# A minibinder for a gammaproteobacterial DNA base-flipping protein

Let's begin with a tryptophan. It sits on a helix of our target, a DNA base-flipping protein from Gammaproteobacteria, and its broad ring is our landmark on the site. Facing it is a minibinder of 66 residues. Every verdict on binding here comes from a computed assessment of a predicted structure, and nothing is measured.

Here is the target: MDAQDSFPHRVWQIVAAIPEGYVTTYGDVARLAGSPRAARQVGGVLRRLPEGSTLPWHRVVNRHGAISLTGPDHQRQRQALLADGVQVSGSGQIDMQKYRWQY

And here is the starting binder: MLEGMSLEEQLRYFAEESIGRFQKGQEEVREELRRKGKSKEEIREARRKRAREFLRAFLAYLESLQ

Predicted complex (target, then binder):
């Protein structure tokens, strides 16, 4: 099995391991997956998750510690993070010094 | 069930099995420790430790592919 063929599965496993109450970034996931320049591709993998997925994609935010999604998807992610006990500002900002997951 | 599936679909199926087992174990740990009278903080710590071990096993697997 080629390492590049397994990239989406590596993303899934890294994201599945993020504990409740913590967040990480698309860039951190890409780095841990072995492709440190592939943060946009991580976003693509997470957008293609099937409906009903139990993967905690909501715990992945942009490099500024913000929810980058808009409209209903922004509110879905915000509500899921609040339910995890992660404080999220009205603009979707998260205190990364407090909530960033240390692997 | 794997008949007629592409290689990518088969890999996805196996990855989903690994994650599913991990997530089920997280719930089992929570339920077991709650039955034993452990605090919410103790349960959180145990589940956090399991999550770290799950990722470390995966990273070790990636290292073995060089």
């Amino acid at each position: 099995m080629d390492a590049q063929d397994s990239f989406p599965h590596r993303v899934w496993q890294i994201v599945a391991a993020i504990p409740e109450g913590y967040v990480t970034t698309y860039g951190d996931v890409a780095r841990l997956a072995g492709s440190p320049r592939a943060a946009r591709q991580v976003g693509g993998v997470l957008r293609r998750l099937p409906e009903g997925s139990t993967l905690p994609w909501h715990r992945v935010v942009n490099r500024h510690g913000a929810i980058s999604l808009t409209g209903p998807d922004h509110q879905r992610q915000r509500q899921a993070l609040l339910a995890d006990g992660v404080q999220v500002s009205g603009s979707g900002q998260i205190d990364m010094q407090k909530y960033r997951w240390q692997y | 069930m794997l008949e007629g599936m592409s290689l990518e679909e088969q890999l996805r199926y196996f990855a989903e099995e690994s994650i599913g087992r991990f997530q089920k174990g997280q719930e089992e740990v929570r339920e077991e420790l709650r039955r034993k009278g452990k605090s919410k903080e103790e349960i959180r710590e145990a589940r956090r430790k399991r999550a770290r071990e799950f990722l470390r096993a995966f990273l070790a697997y990636l290292e073995s592919l060089q």

Our tryptophan is target W12, on a helix that also presents H9, R10, Q13, I14, A16 and A17. The binder sets two helices against this surface. Helix 1 also reaches a target loop at T54, and helix 2 reaches target W101 and Y103. Each round edits the best design so far, which we call the parent sequence.

1. R47S/R48W/L62E seems, in the prediction, to hurt binding. All three edits are on helix 2, where R47 grazes target E20, R48 lies against target W101, and L62 rests on target R10. The variant cannot be placed on the target with confidence, so we have no new contacts to read and cannot single out a culprit.

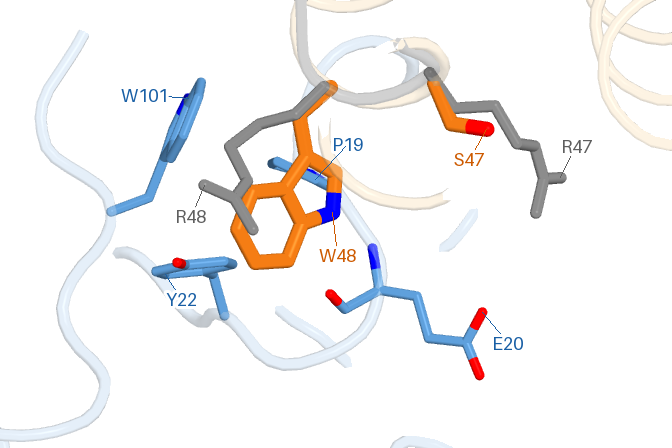
R48W and R47S, overlaid on the parent's pose near target P19, E20, Y22 and W101, with old side chains gray, new ones orange and target residues blue. The close-ups each come from a single predicted structure, whose polar contacts are dashed; the text goes by what most predictions agree on, which may be fewer bonds.

2. The model suggests that S18T leaves affinity lower than before. S18, on helix 1, only brushes target Q13. Threonine keeps the hydroxyl but adds a methyl group close to the backbone. We get no reliable pose, but may infer that the branch is awkward in this space or in the helix itself.

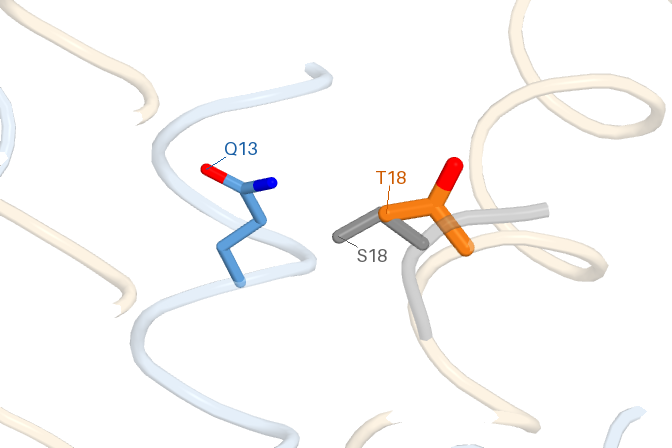
S18T beside target Q13.

3. F22I, compared with the parent sequence, produces looser predicted binding. The ring of F22 extends from helix 1 to cover target A17. An alanine offers little beyond a methyl group, so its partner has to come to it. Isoleucine probably lacks the reach, though its position is uncertain.

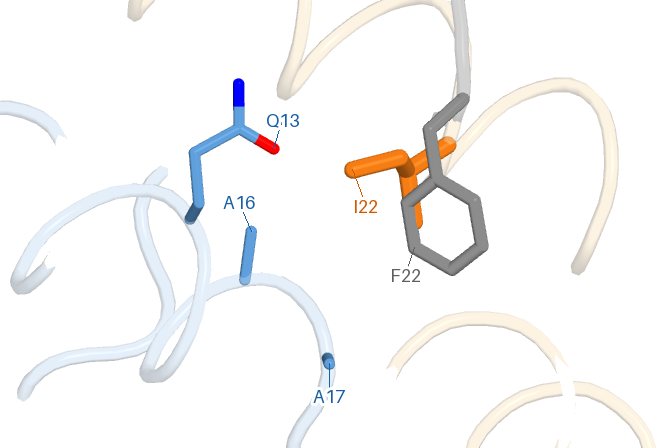
F22I with target Q13, A16 and A17.

4. With F58W, binding would be expected to suffer. F58, on helix 2, lies against target R10 and Q13. The variant has no dependable pose, and one reading is that the larger indole is hard to accommodate beside those long side chains.

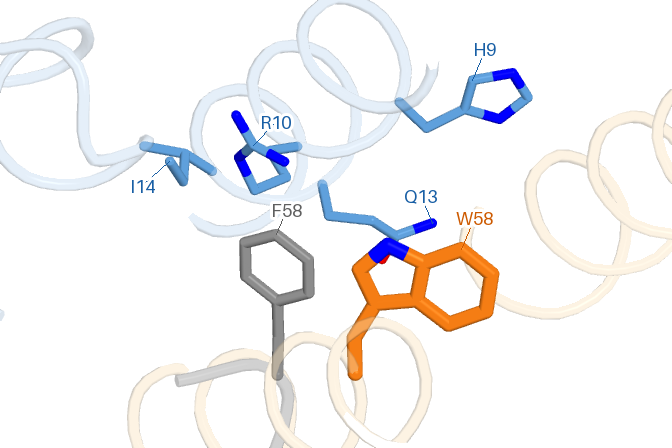
F58W with target H9, R10, Q13 and I14.

5. Our model suggests that R12A/Q23I/L62Q hinders recognition of the target. In the parent sequence, R12 skims target H9 and W12, Q23 hydrogen-bonds to both the backbone and side chain of target T54, and L62 meets target R10. An isoleucine side chain cannot make those hydrogen bonds. That is a plausible cost, but with three edits and no clear pose we cannot divide the blame.

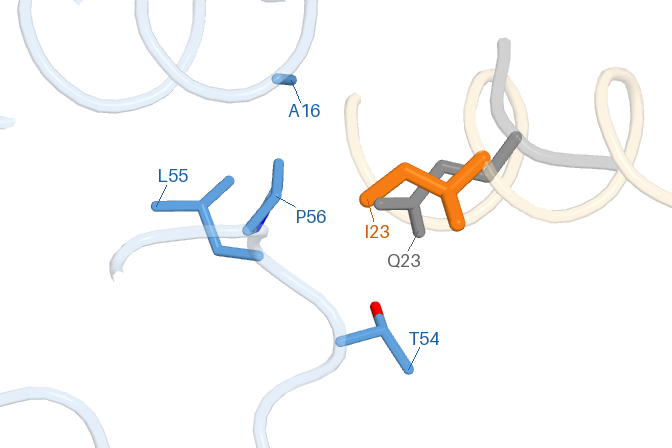
Q23I with target A16, T54, L55 and P56.

6. I19L appears to hurt predicted binding. I19 is central to helix 1's contact surface, nestled among target W12, Q13, A16 and L55. Leucine has the same size and greasiness, with its branch one carbon farther out, yet the complex becomes uncertain. This suggests that the hollow is sensitive to shape.

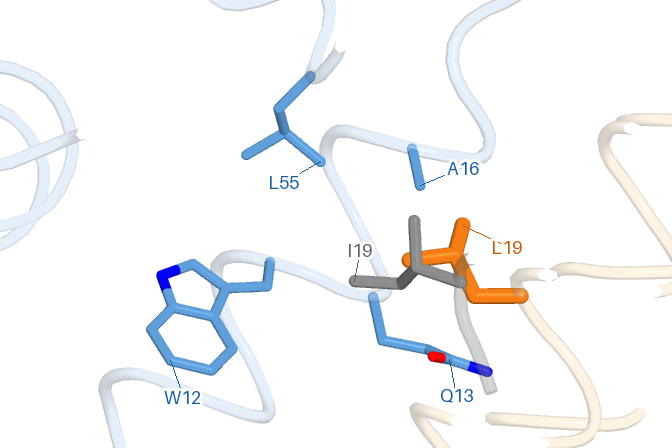
I19L among target W12, Q13, A16 and L55.

7. The model puts affinity lower after R12F. Binder R12, on helix 1, makes only glancing contact with target H9 and W12. A phenyl ring could in principle stack on either, but no convincing arrangement emerges. Arginine's charge or flexibility may matter more than its light contact implies.

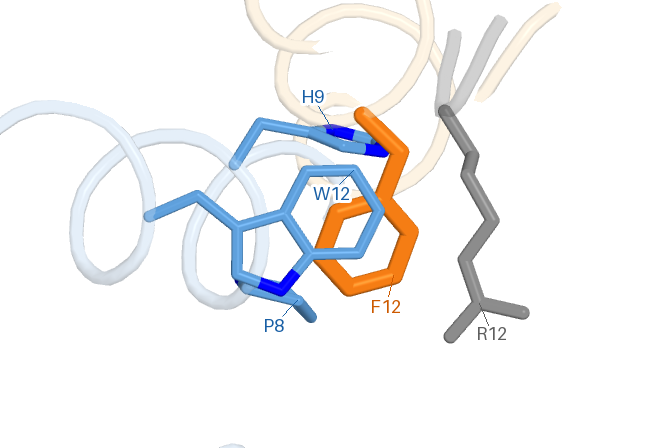
R12F, overlaid on the parent's pose near target P8, H9 and W12.

8. Set against the parent sequence, S18P gives far looser computed binding. We are back beside target Q13, again without a trustworthy pose. Proline has neither serine's hydroxyl nor the backbone NH that a helix needs, so it probably distorts helix 1 right next to binder I19.

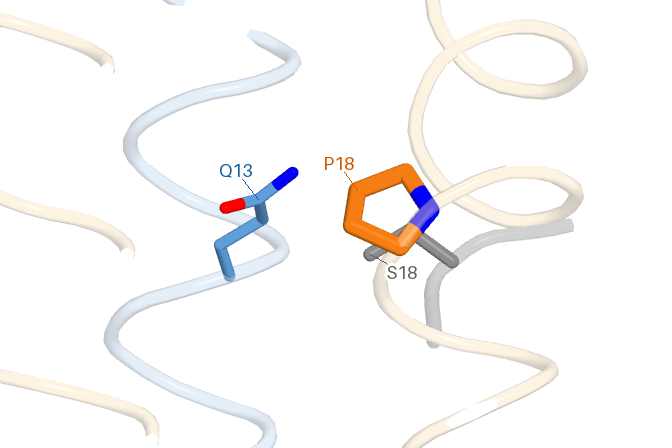
S18P, overlaid on the parent's pose beside target Q13.

9. If we made I19M, binding would be badly compromised, according to the prediction. Methionine is hydrophobic too, but it is longer, unbranched and more flexible. The model cannot settle on a complex, and the likely reason is that this chain fills the hollow by target W12 and L55 less snugly than isoleucine.

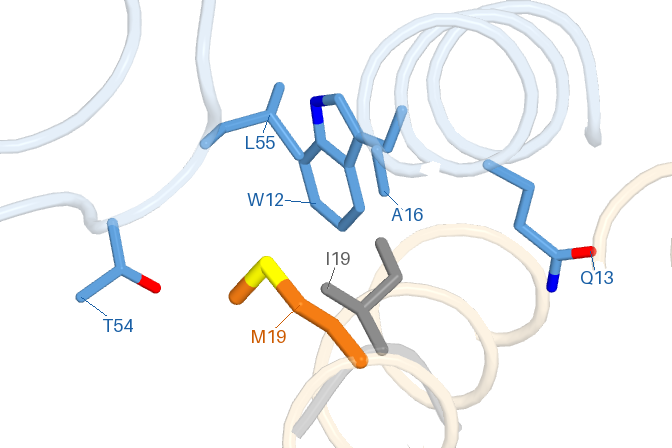
I19M, overlaid on the parent's pose among target W12, Q13, A16, T54 and L55.

10. Our model suggests that R12V greatly hinders recognition. Arginine's faint contact with target H9 and W12 does not explain so large a loss, and the variant offers no firm contacts to compare. Valine removes the charge and is a poor helix former, and both could contribute.

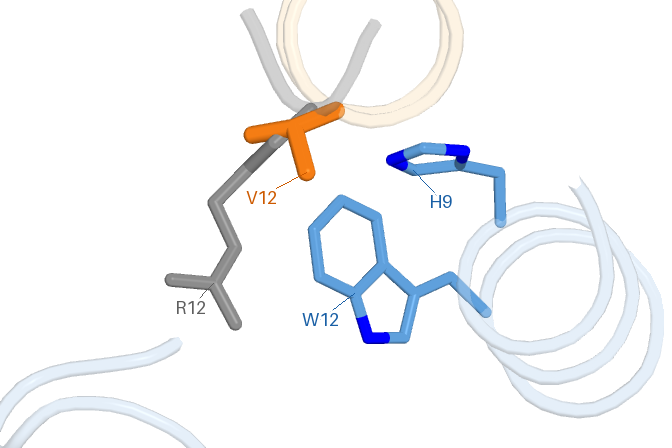
R12V, overlaid on the parent's pose near target H9 and W12.

11. A51Y seems to do severe harm to modelled binding. A51, on helix 2, sits directly against target A17, and such small side chains let the backbones approach closely. No secure pose is found with tyrosine, presumably because its ring has nowhere to go.

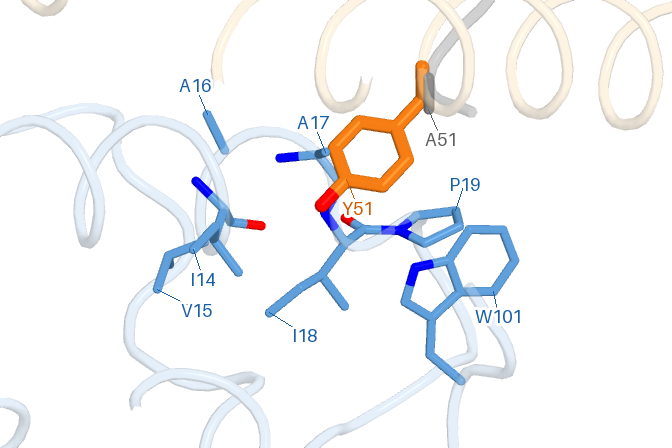
A51Y, overlaid on the parent's pose near target I14, A17, P19 and W101.

12. The calculation suggests that L59S lowers affinity. L59, on helix 2, just reaches target L32. We cannot say where serine ends up, but it is shorter and less at home in a helix, so it may cost both reach and stability.

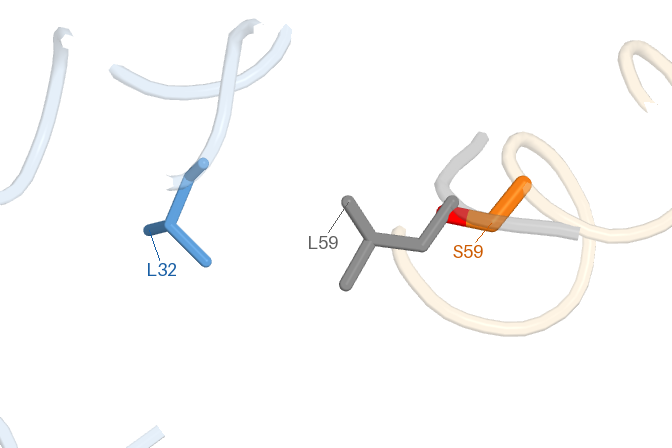
L59S near target L32.

13. I19D produces much looser predicted binding than the parent sequence. To take isoleucine's place among target W12, Q13, A16 and L55, aspartate would have to shed water and bury its charge in largely nonpolar surroundings. That probably explains why no credible complex appears.

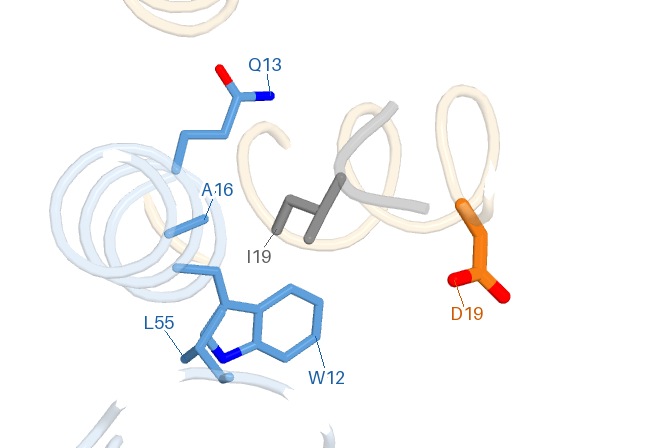
I19D, overlaid on the parent's pose among target W12, Q13, A16 and L55.

14. With F22R, binding is expected to be seriously compromised. The ring over target A17 gives way to a flexible, charged chain, and the binder's placement becomes unclear. Taken with F22I, this suggests that neither length nor greasiness alone replaces the phenyl ring. Our parent sequence is still the starting binder.

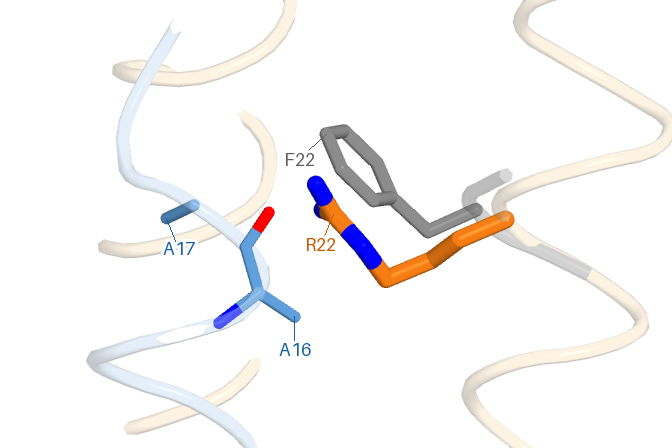
F22R, overlaid on the parent's pose near target A16 and A17.

15. Our model suggests that L62W greatly enhances recognition. Near the end of helix 2, leucine meets only target R10. Tryptophan keeps that contact and spreads onto target M1, A3 and S6. The added surface apparently outweighs a loss elsewhere, as binder F54 comes away from target Q13. We carry L62W into the parent sequence.

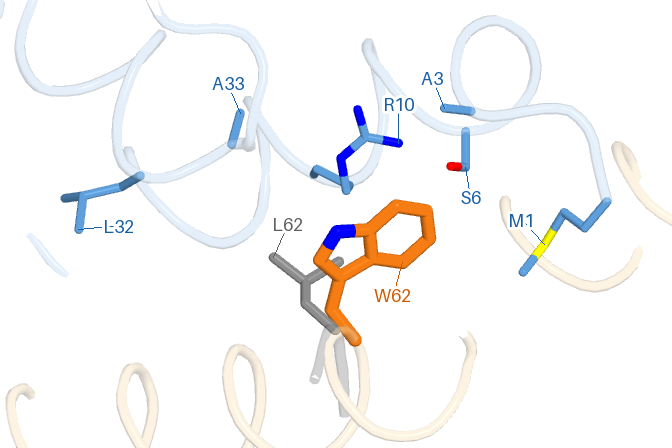
L62W with target M1, A3, S6, R10, L32 and A33.

16. F14Y/R52E/L59Q seems to help predicted binding. On helix 1, Y14 settles against target Q13, which phenylalanine only grazes. On helix 2, R52 hardly engages target W101, Q102 and Y103, whereas E52 lies against both rings and hydrogen-bonds to W101, whose indole NH suits a carboxylate. Q59 trades leaucine-style packing on target L32 for a hydrogen bond to Y103, while binder R48 leaves W101. Polar partners for these aromatic residues may explain the gain, but no edit is tested alone. All three go forward.

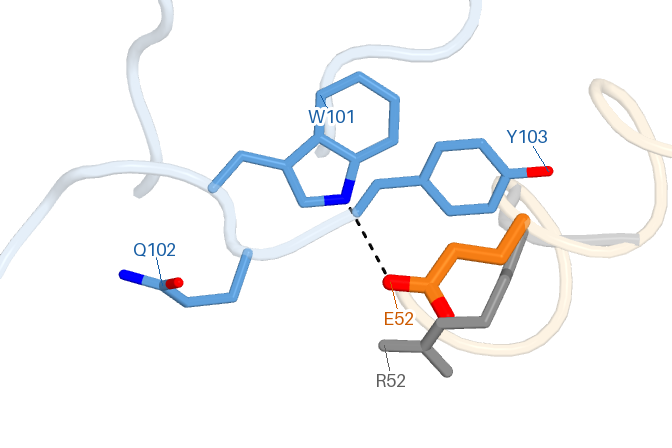
R52E with target W101, Q102 and Y103.

17. The model suggests that R48W leaves affinity far lower than before. In the current parent sequence, R48 lies along the target loop at P19 and Y22. A rigid, uncharged indole may be unable to follow that surface, and no reliable pose results. This edit is also part of round 1, and here we see it is damaging alone, at least in this background.

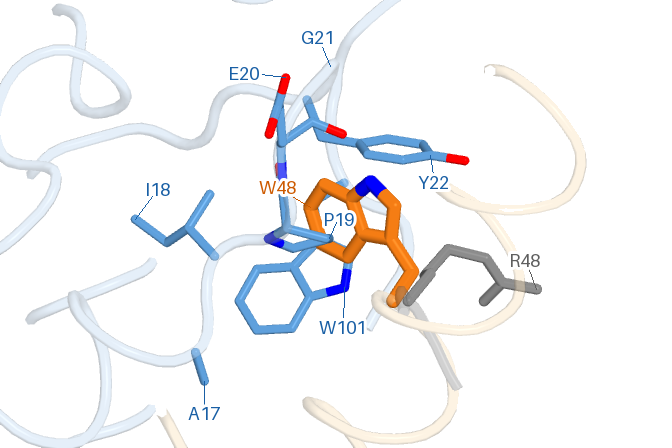
R48W, overlaid on the parent's pose near target P19, E20, Y22 and W101.

18. F58V, compared with the parent sequence, produces tighter modelled binding. Valine keeps the contact with target Q13 and gives up R10. Over on helix 1, L7 and L11 now meet target M1, and E8 hydrogen-bonds to target H9. Since tryptophan here fares worse in round 4, we can infer that less bulk lets the binder seat itself better. F58V joins the parent sequence.

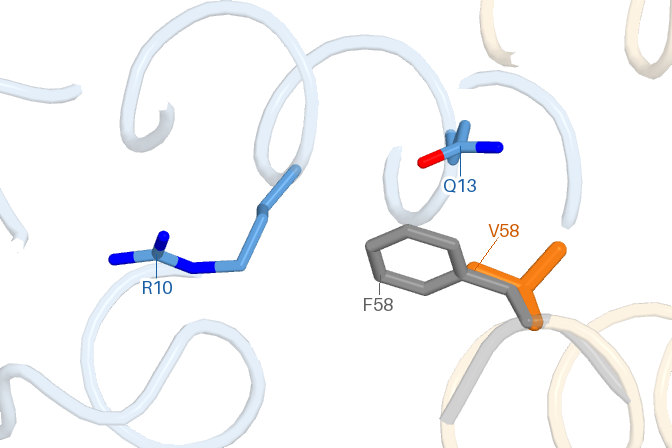
F58V with target R10 and Q13.

19. If we made R12Y/R47V/R56I, we would expect binding to be heavily compromised. Y12 stays on target W12, leaves H9, and reaches target L49, P50 and S53, hydrogen-bonding to the serine. Binder E8 swaps its hydrogen bond to H9 for contact with target P8 and W12 and a salt bridge to target R48. Meanwhile, V47 loses arginine's salt bridge to target E20, I56 keeps only a trace of the contact with target Y103, and binder L7 and L11 leave M1. The new contacts evidently do not repay the losses, though we cannot pin that on one edit. The parent sequence stands.

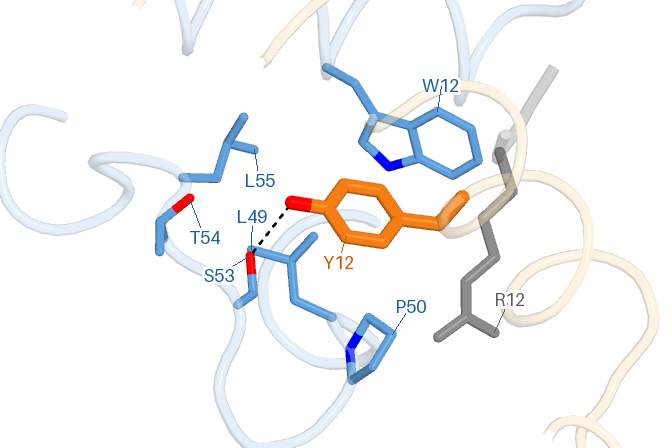
R12Y, with the old binder overlaid on the new pose, near target W12, L49, P50 and S53.

The best design is therefore the one from round 18. It carries F14Y/R52E/F58V/L59Q/L62W, has a confidently modelled interface, and is predicted to bind far better than the start.

Here is its sequence: MLEGMSLEEQLRYYAEESIGRFQKGQEEVREELRRKGKSKEEIREARRKRAEEFLRAVQAYWESLQ

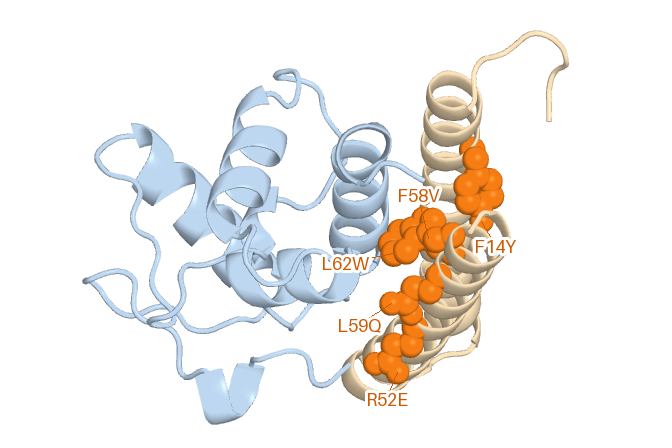
The whole final complex, with the target pale blue, the binder pale orange and the side chains that differ from the start as orange spheres.

So what does this target want? At the centre, the predictions favor a close nonpolar fit: isoleucine at binder position 19 beside target W12, with phenylalanine at 22 and alanine at 51 against target A17. Farther along helix 2, they favor a compact valine at 58 and a broad tryptophan at 62, the largest gain from a lone edit. In the final model, that tryptophan lies on target R10 and I14 and hydrogen-bonds to Q13.

Around this centre, the favored design uses polar side chains. Binder S18 hydrogen-bonds to target Q13, Q23 to target T54, E52 to target W101 and Q59 to target Y103, while R47 pairs with target E20. Apart from S18, their support comes from grouped edits. The predictions also favor keeping arginine at binder positions 12 and 48.

What they disfavor is added bulk at binder positions 51 and 58, tryptophan at 48, charge at 19 or 22, and threonine or proline at 18. Even mild hydrophobic swaps at 19 and 22 lower predicted affinity, so match the shape as carefully as the chemistry.